A helical minibinder against a DUF3263 domain-containing protein

The target is a small DUF3263 domain-containing protein from Microbacterium. Its site spans several helices and neighboring loops, where a nonpolar patch is bordered by charged side chains. The structures here are models, and every effect on binding is a prediction drawn from them rather than a measurement.

The target sequence is: MPKPTPAQLIDFEKTHWVHDGAKEEAIRRVLGLTPARYYVLLARAVADLEGIRHDALWAARIRRRTERERAA

The starting binder, of 91 residues, is: MAEELLRELARLARGSGPRARRFYEGLYRFVSQMVEIARSDDIDDPDLAESALLAYMNRAFPGYSAEFDPILRRAADVVRALMAEKRRRRQ

Folding the sequences together gives this model.
């Protein structure tokens, strides 16, 4: 399967904010990704110009959550 | 480096009760997936790898105690090292 675009990754995270088994299944089935690849690509997408241009508010929101998890 | 961590995680999972075992198995799977990513040409950023690991483990395994912080830090260091080595080899 082709890799999701930054826009697709951000939109997916917006609708699957809580990580549960359903999200992991959807990541595999809808996006064709493993969890590791999903989160790596998402982290890149929210810092990438294409991703930020797509949805700057949500890109920033996603980045802030990740920064809090790294600080913990 | 990754091989040693994966062997240790497997050993810890086998020797743990159900809750701790789920944590070690989850970490094992994620690190294994990062090893696979390291073999691709798409990603070589240590910070992305660490961010992804911590995001996954904190979200998928919420509420795990501070006793797991050392093994989680070790895993973060391993996935960062995989990407740093990949980046050096591609330059």

At the outset, the binder's second and third helices cover the target's Ala36, Tyr39 and Val40, and the third also reaches the target's Glu13, His19 and Arg70. Each design is compared with the reference, the best design up to that point.

If the binder is edited by Ala76Ile, it is predicted to bind more strongly. Neither side chain at this fourth-helix position keeps contact with the target. The pose nevertheless shifts: the binder's Phe30 and Ala55 settle against the target's Tyr39, and its Glu50 trades the target's Arg70 for Arg65. The larger residue may act indirectly, through the binder's own packing. This design becomes the reference.

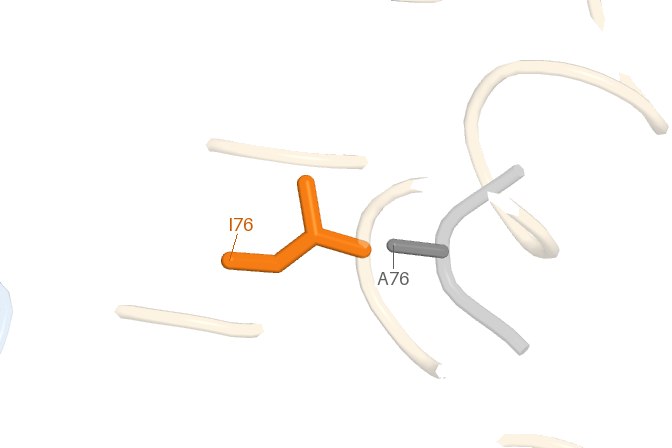
Ala76Ile, with the old side chain gray and the new one orange; target residues, blue in the close-ups, are too distant to appear here. The close-ups each come from a single predicted structure, whose polar contacts are dashed; the text follows the consensus of the predictions, so the two can differ.

If Asp69Gly/Leu72Val is engineered into the reference, the target is expected to find it a looser partner. Both positions lie in the fourth helix. Glycine forfeits Asp69's salt bridge to the target's Arg68, while position 72 stays out of contact. The pose shifts, parting the binder's Phe30 from the target's Tyr39. Both new residues also favor helices less, which may contribute.

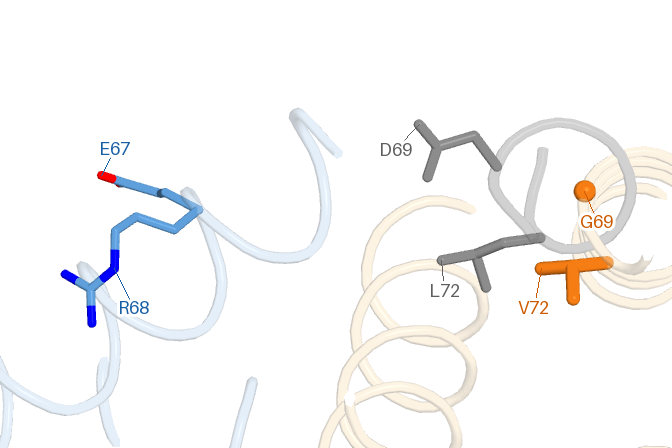
Asp69Gly/Leu72Val beside the target's Glu67 and Arg68.

The Leu54Tyr/Tyr56Lys variant is predicted to bind far less avidly than the reference. In the third helix, Tyr54 reaches the target's Arg70, whereas leucine only grazed Arg65. Lys56 keeps the old ring's contacts with the target's His19 and Tyr39 and adds a salt bridge to Glu24. The pose shifts, however, and a flexible chain may be a poor substitute for a ring between aromatic neighbors.

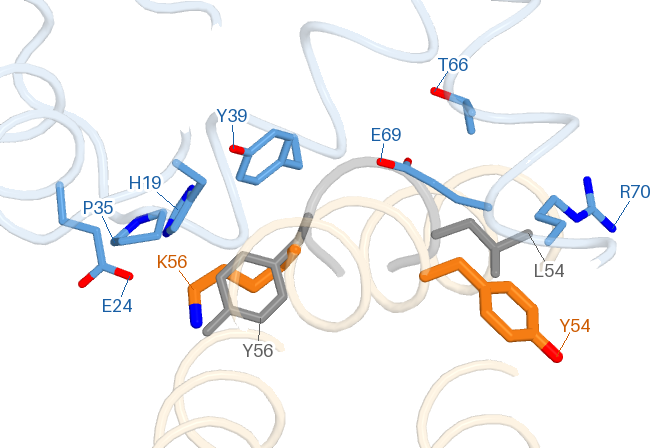
Leu54Tyr/Tyr56Lys with target residues including His19, Glu24, Tyr39 and Arg70.

With Gln33Ile/Leu48Trp/Tyr64Trp, the binder is expected to bind far less strongly. In the reference, second-helix Gln33 hydrogen-bonds to the backbone of the target's Ala36, third-helix Leu48 lies against the target's Ala43 and Arg44, and the loop residue Tyr64 meets the target's Arg68. Isoleucine cannot make that hydrogen bond, and tryptophan needs more room, but the variant has no reliable pose, so these explanations remain conjecture.

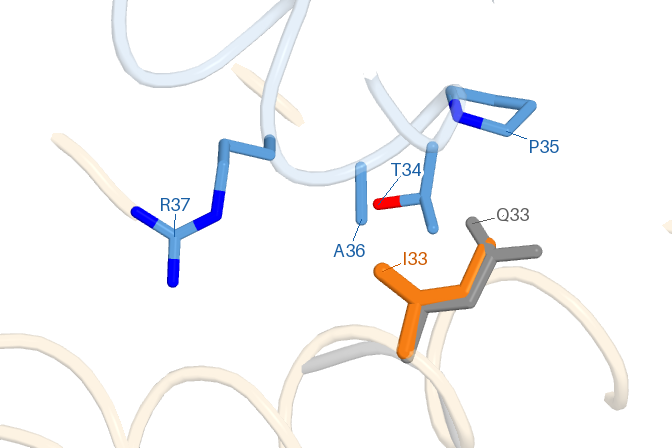
Gln33Ile, laid onto the earlier pose, near the target's Thr34, Pro35, Ala36 and Arg37.

If Ile37Tyr/Arg59Asp is introduced, the target is predicted to find the binder a much looser partner. Second-helix Tyr37 keeps isoleucine's contact with the target's Arg37 but loses Ala36. Arg59, in the third helix, pairs with the target's Glu13 and lies against Trp17, His19 and Tyr39. Aspartate gains salt bridges to the target's Lys23 and Arg65, but leaves Trp17 and puts negative charge near Glu13, plausibly an unfavorable exchange.

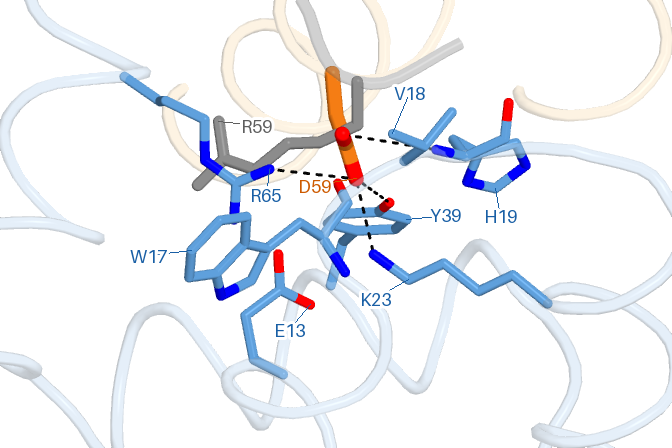
Arg59Asp among target residues including Glu13, Trp17, His19, Lys23 and Arg65.

The Gly63Ala/Ala66Lys variant is expected to bind less avidly than the reference. Loop position 63 has no lasting contact before or after. In the fourth helix, Ala66 brushes the target's Arg68, and lysine does not. The pose shifts, separating the binder's Arg59 from the target's Trp17. Reduced loop freedom or charge repulsion could be responsible, but the contacts do not settle it.

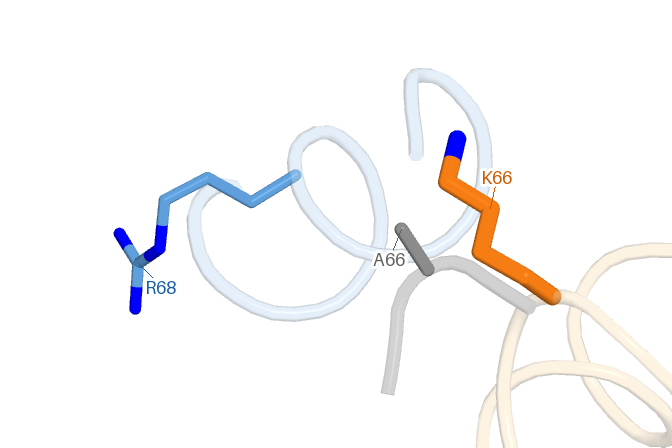
Ala66Lys near the target's Arg68.

If the binder is edited by Leu54Tyr alone, it is predicted to bind less strongly. The ring again rests against the target's Arg70, ordinarily a favorable pairing. Yet the pose shifts, and the binder's Phe30 and Arg59 lose the target's Tyr39 and Trp17, respectively. In this background, the local gain seems to cost more elsewhere.

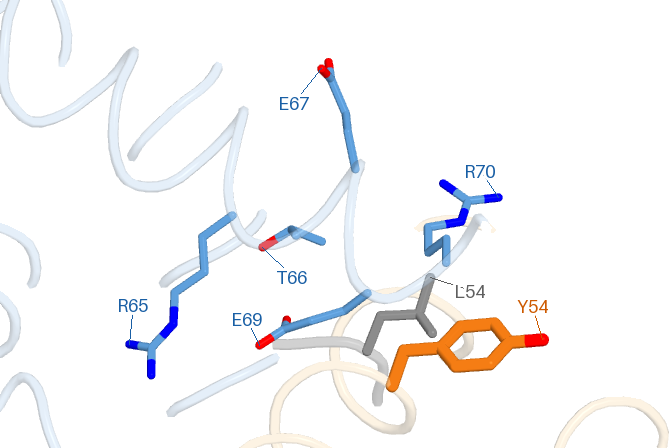
Leu54Tyr with target residues including Arg65, Glu69 and Arg70.

With Met34Leu/Ala49Leu in place, the target is expected to find the binder a tighter partner. Second-helix Leu34 keeps the target's Ala36 but gives up methionine's contact with Val40. Third-helix Leu49 now covers that valine, which alanine did not reach, and the binder's Phe30 gains the target's Pro35. The leucines appear to share the nonpolar patch well, and both pass into the new reference.

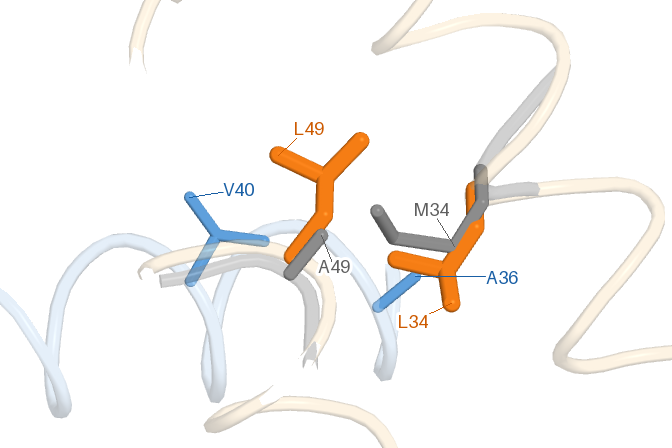
Met34Leu/Ala49Leu against the target's Ala36 and Val40.

The Ser32Ala/Leu54Tyr/Tyr64Arg variant is predicted to bind more avidly than the reference. Second-helix position 32 remains out of contact. Tyr54 lies along the target's Glu69 and Arg70, where leucine now met Arg65 and Glu69. Loop residue 64 moves its backbone hydrogen bond from the target's Arg68 to Glu69, and the binder's Met57 also reaches Glu69. Since Leu54Tyr alone was unfavorable earlier, its value may depend on context, or the other mutations may supply the gain. All three are carried forward.

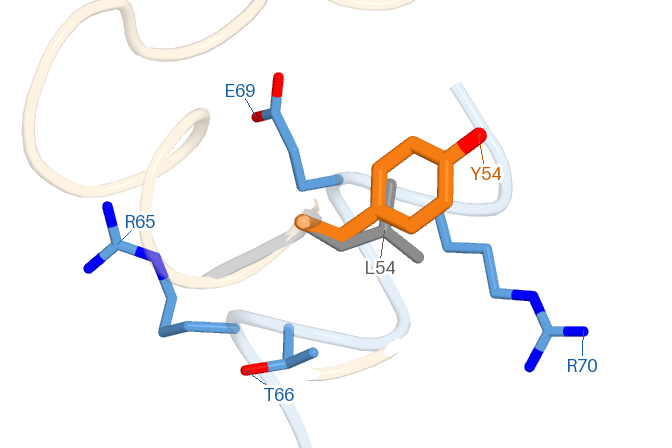
Leu54Tyr beside the target's Arg65, Thr66, Glu69 and Arg70.

Edited by Asn58Leu/Arg59Val/Ser65Ala, the binder is expected to bind far less strongly. Third-helix Asn58 and fourth-helix Ser65 both hydrogen-bond to the target's Glu69, whereas their replacements merely touch it. Val59 loses the salt bridge to the target's Glu13, the contact with Trp17 and the backbone hydrogen bond to His19. The target's carboxylates are probably left short of polar partners.

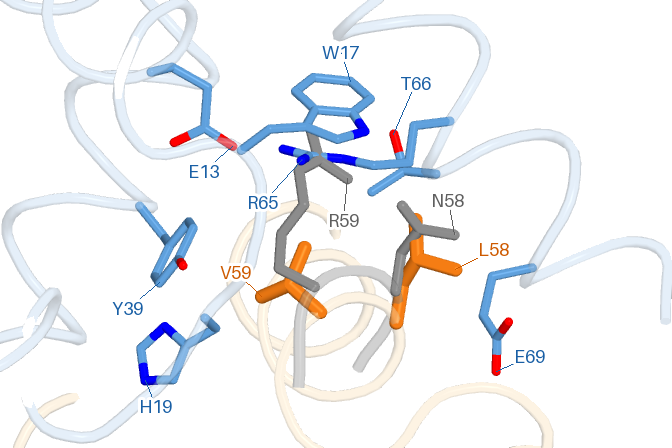
Asn58Leu/Arg59Val with target residues including Glu13, Trp17, His19 and Glu69.

If Asn58Val is engineered into the reference, the target is predicted to find it a looser partner. Valine still touches the target's Arg65 and Glu69 but, like leucine, cannot supply the side-chain hydrogen bond. The binder's Arg59 also leaves the target's Trp17 and approaches the positive Lys23 and Arg65. This single mutation suggests that the amide helps hold its neighborhood in place.

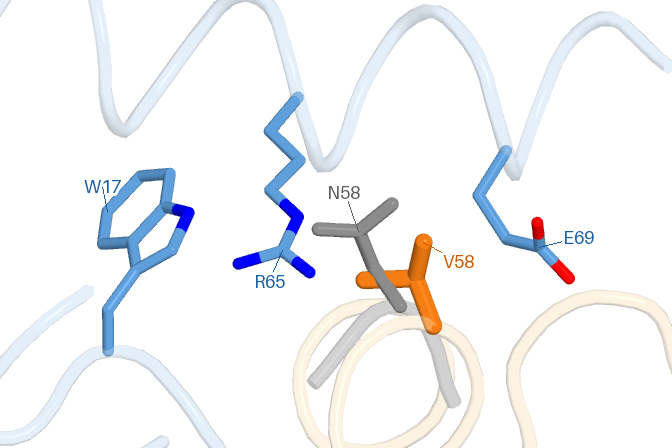
Asn58Val with the target's Trp17, Arg65 and Glu69.

The Leu34Trp/Arg59Val/Ala66Ile variant is expected to bind much less avidly than the reference. Despite its size, Trp34 only skims the target's Ala36, and the binder's Phe30 loses the target's Pro35 and Tyr39. Val59 again gives up the target's Glu13 and Trp17, while position 66 stays marginal. Crowding at position 34 and the missing arginine may both matter.

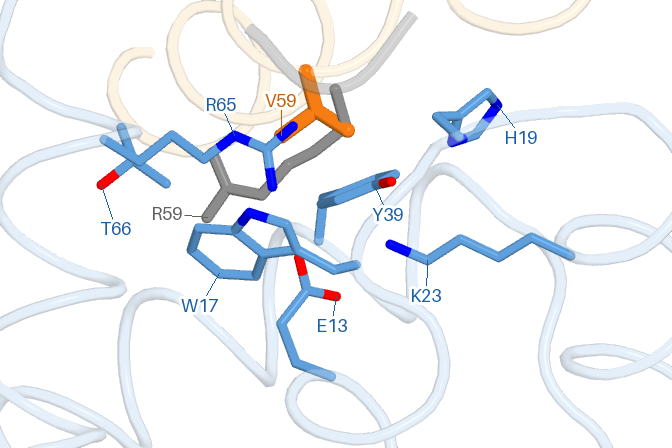
Arg59Val among target residues including Glu13, Trp17, His19 and Tyr39.

If the binder is edited by Gln33Leu/Ala55Gly/Tyr56Lys, it is predicted to bind far less strongly. Gln33's hydrogen bond to the target's Ala36 disappears, as do the contacts of third-helix Ala55 and Tyr56 with the target's Tyr39. The binder adopts a different pose, with Leu33 against the target's Leu49, Glu50 and Arg53, and Lys56 paired with the target's Asp48 and Glu50. These new contacts probably reflect the loss of the original fit.

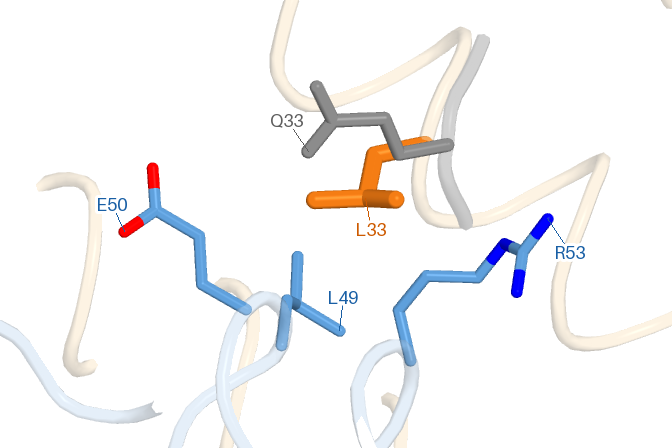
Gln33Leu, with the old binder laid onto the new pose, near the target's Leu49, Glu50 and Arg53.

With Ser51Leu introduced, the target is expected to find the binder a looser partner. The third-helix serine scarcely reaches the target's Ala43 and Thr66, whereas leucine engages both, along with Arg70. However, the binder's Ala55 loses the target's Tyr39, and its Tyr54 and Met57 lose Glu69. The added bulk may wedge the helix away.

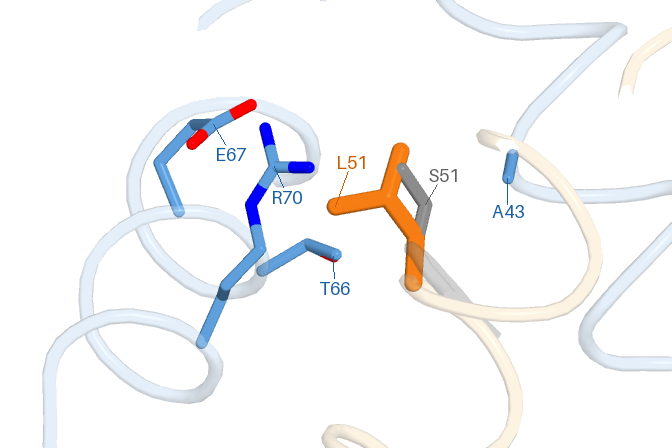
Ser51Leu with the target's Ala43, Thr66, Glu67 and Arg70.

The Ile43Ala/Ala55Gln/Gly63Asp variant is predicted to bind less avidly than the reference. Shortening the loop residue Ile43 removes its contact with the target's Val40. Gln55 still meets the target's Tyr39, but Asp63 loses glycine's backbone hydrogen bond to Glu69. Both lost nonpolar cover and an acid introduced near a glutamate could contribute.

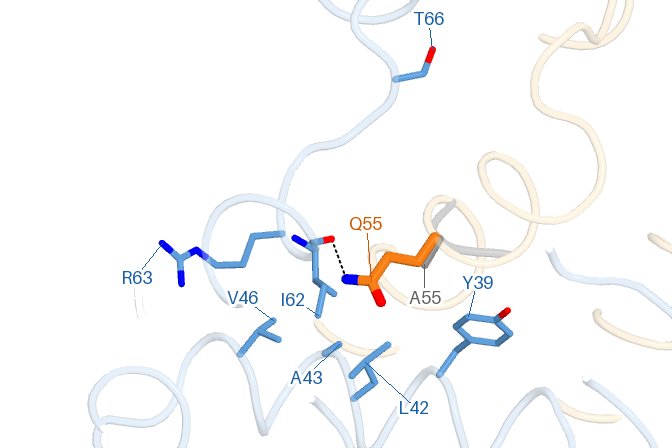
Ala55Gln among target residues including Tyr39, Ala43, Ile62 and Thr66.

Edited by Pro18Arg/Tyr54Leu/Ile76Ala, the binder is expected to bind far less strongly. Second-helix position 18 and position 76 stay clear of the target, and Leu54 keeps tyrosine's partners, the target's Glu69 and Arg70. Elsewhere, the binder's Leu49 loses the target's Val40. The mutated residues' contacts do not explain so large a decline, although it agrees with an indirect role for Ile76.

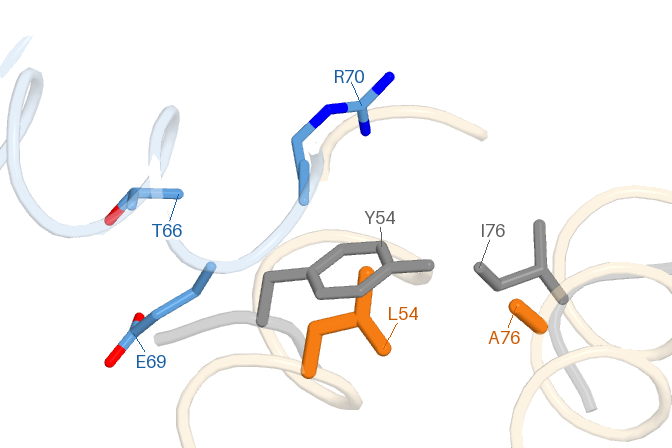
Tyr54Leu/Ile76Ala, with the target's Thr66, Glu69 and Arg70.

If Leu34Ala/Tyr54Asn/Ala60Gly is engineered into the reference, the target is predicted to find it a much looser partner. Every side chain shrinks. Ala34 loses the target's Ala36, Asn54 only grazes Glu69 and Arg70, and third-helix Gly60 hardly reaches His19, against which alanine rested. The binder's Phe30 also leaves the target's Pro35 and Tyr39, suggesting a general loosening of the fit.

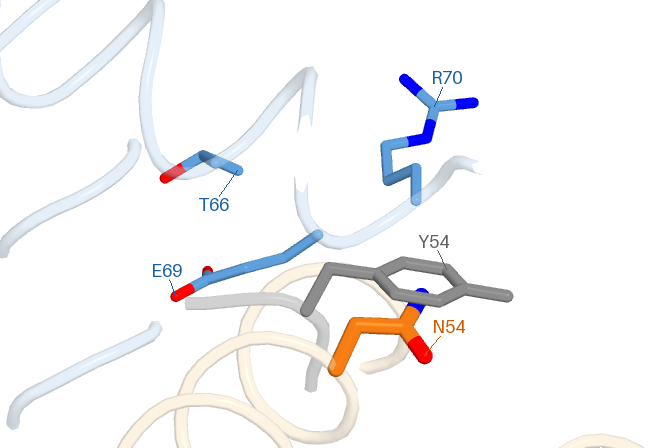
Tyr54Asn beside the target's Thr66, Glu69 and Arg70.

The best design overall carries Ser32Ala/Met34Leu/Ala49Leu/Leu54Tyr/Tyr64Arg/Ala76Ile. Its interface is modeled with confidence, and it is predicted to bind far better than the starting binder.

Its sequence is: MAEELLRELARLARGSGPRARRFYEGLYRFVAQLVEIARSDDIDDPDLLESALYAYMNRAFPGRSAEFDPILRRAIDVVRALMAEKRRRRQ

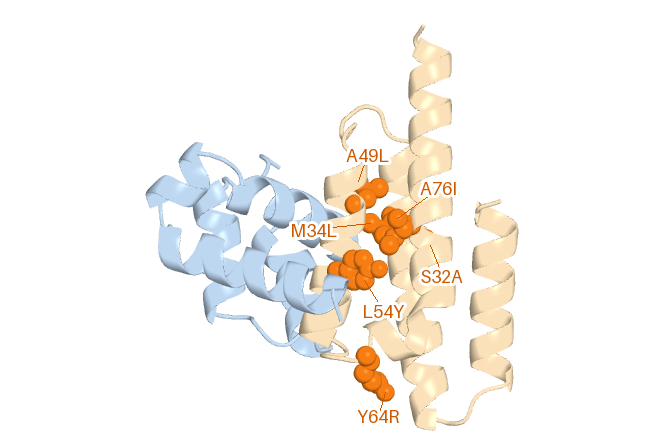
The final complex, with the target pale blue, the binder pale orange and the side chains that differ from the start as orange spheres.

The predictions favor a binder that covers the target's Ala36, Tyr39 and Val40 with well-fitted nonpolar residues: Phe30, Leu34, Ile37, Ile43 and Leu49, with Leu48 alongside. The binder's Ala55 and Tyr56 meet the target's Tyr39, and its Gln33 bonds to the backbone of the target's Ala36. At one edge, the models favor a long, positive Arg59 reaching the target's Glu13, Trp17 and His19. At the other, they favor hydrogen bonds to the target's Glu69, from Asn58, Ser65 and the intervening loop backbone. The binder's Ile76 appears to help from outside the interface, while any benefit from Tyr54 is conditional.

The clearest changes to avoid, since each is predicted to weaken binding by itself, are leucine in place of the binder's small Ser51 and valine in place of its polar Asn58. Evidence from combined mutations also argues against replacing Gln33 or Arg59, putting lysine at position 56, or making position 34 much larger or smaller. On this target, an added contact seems worthwhile only when the rest of the interface stays seated.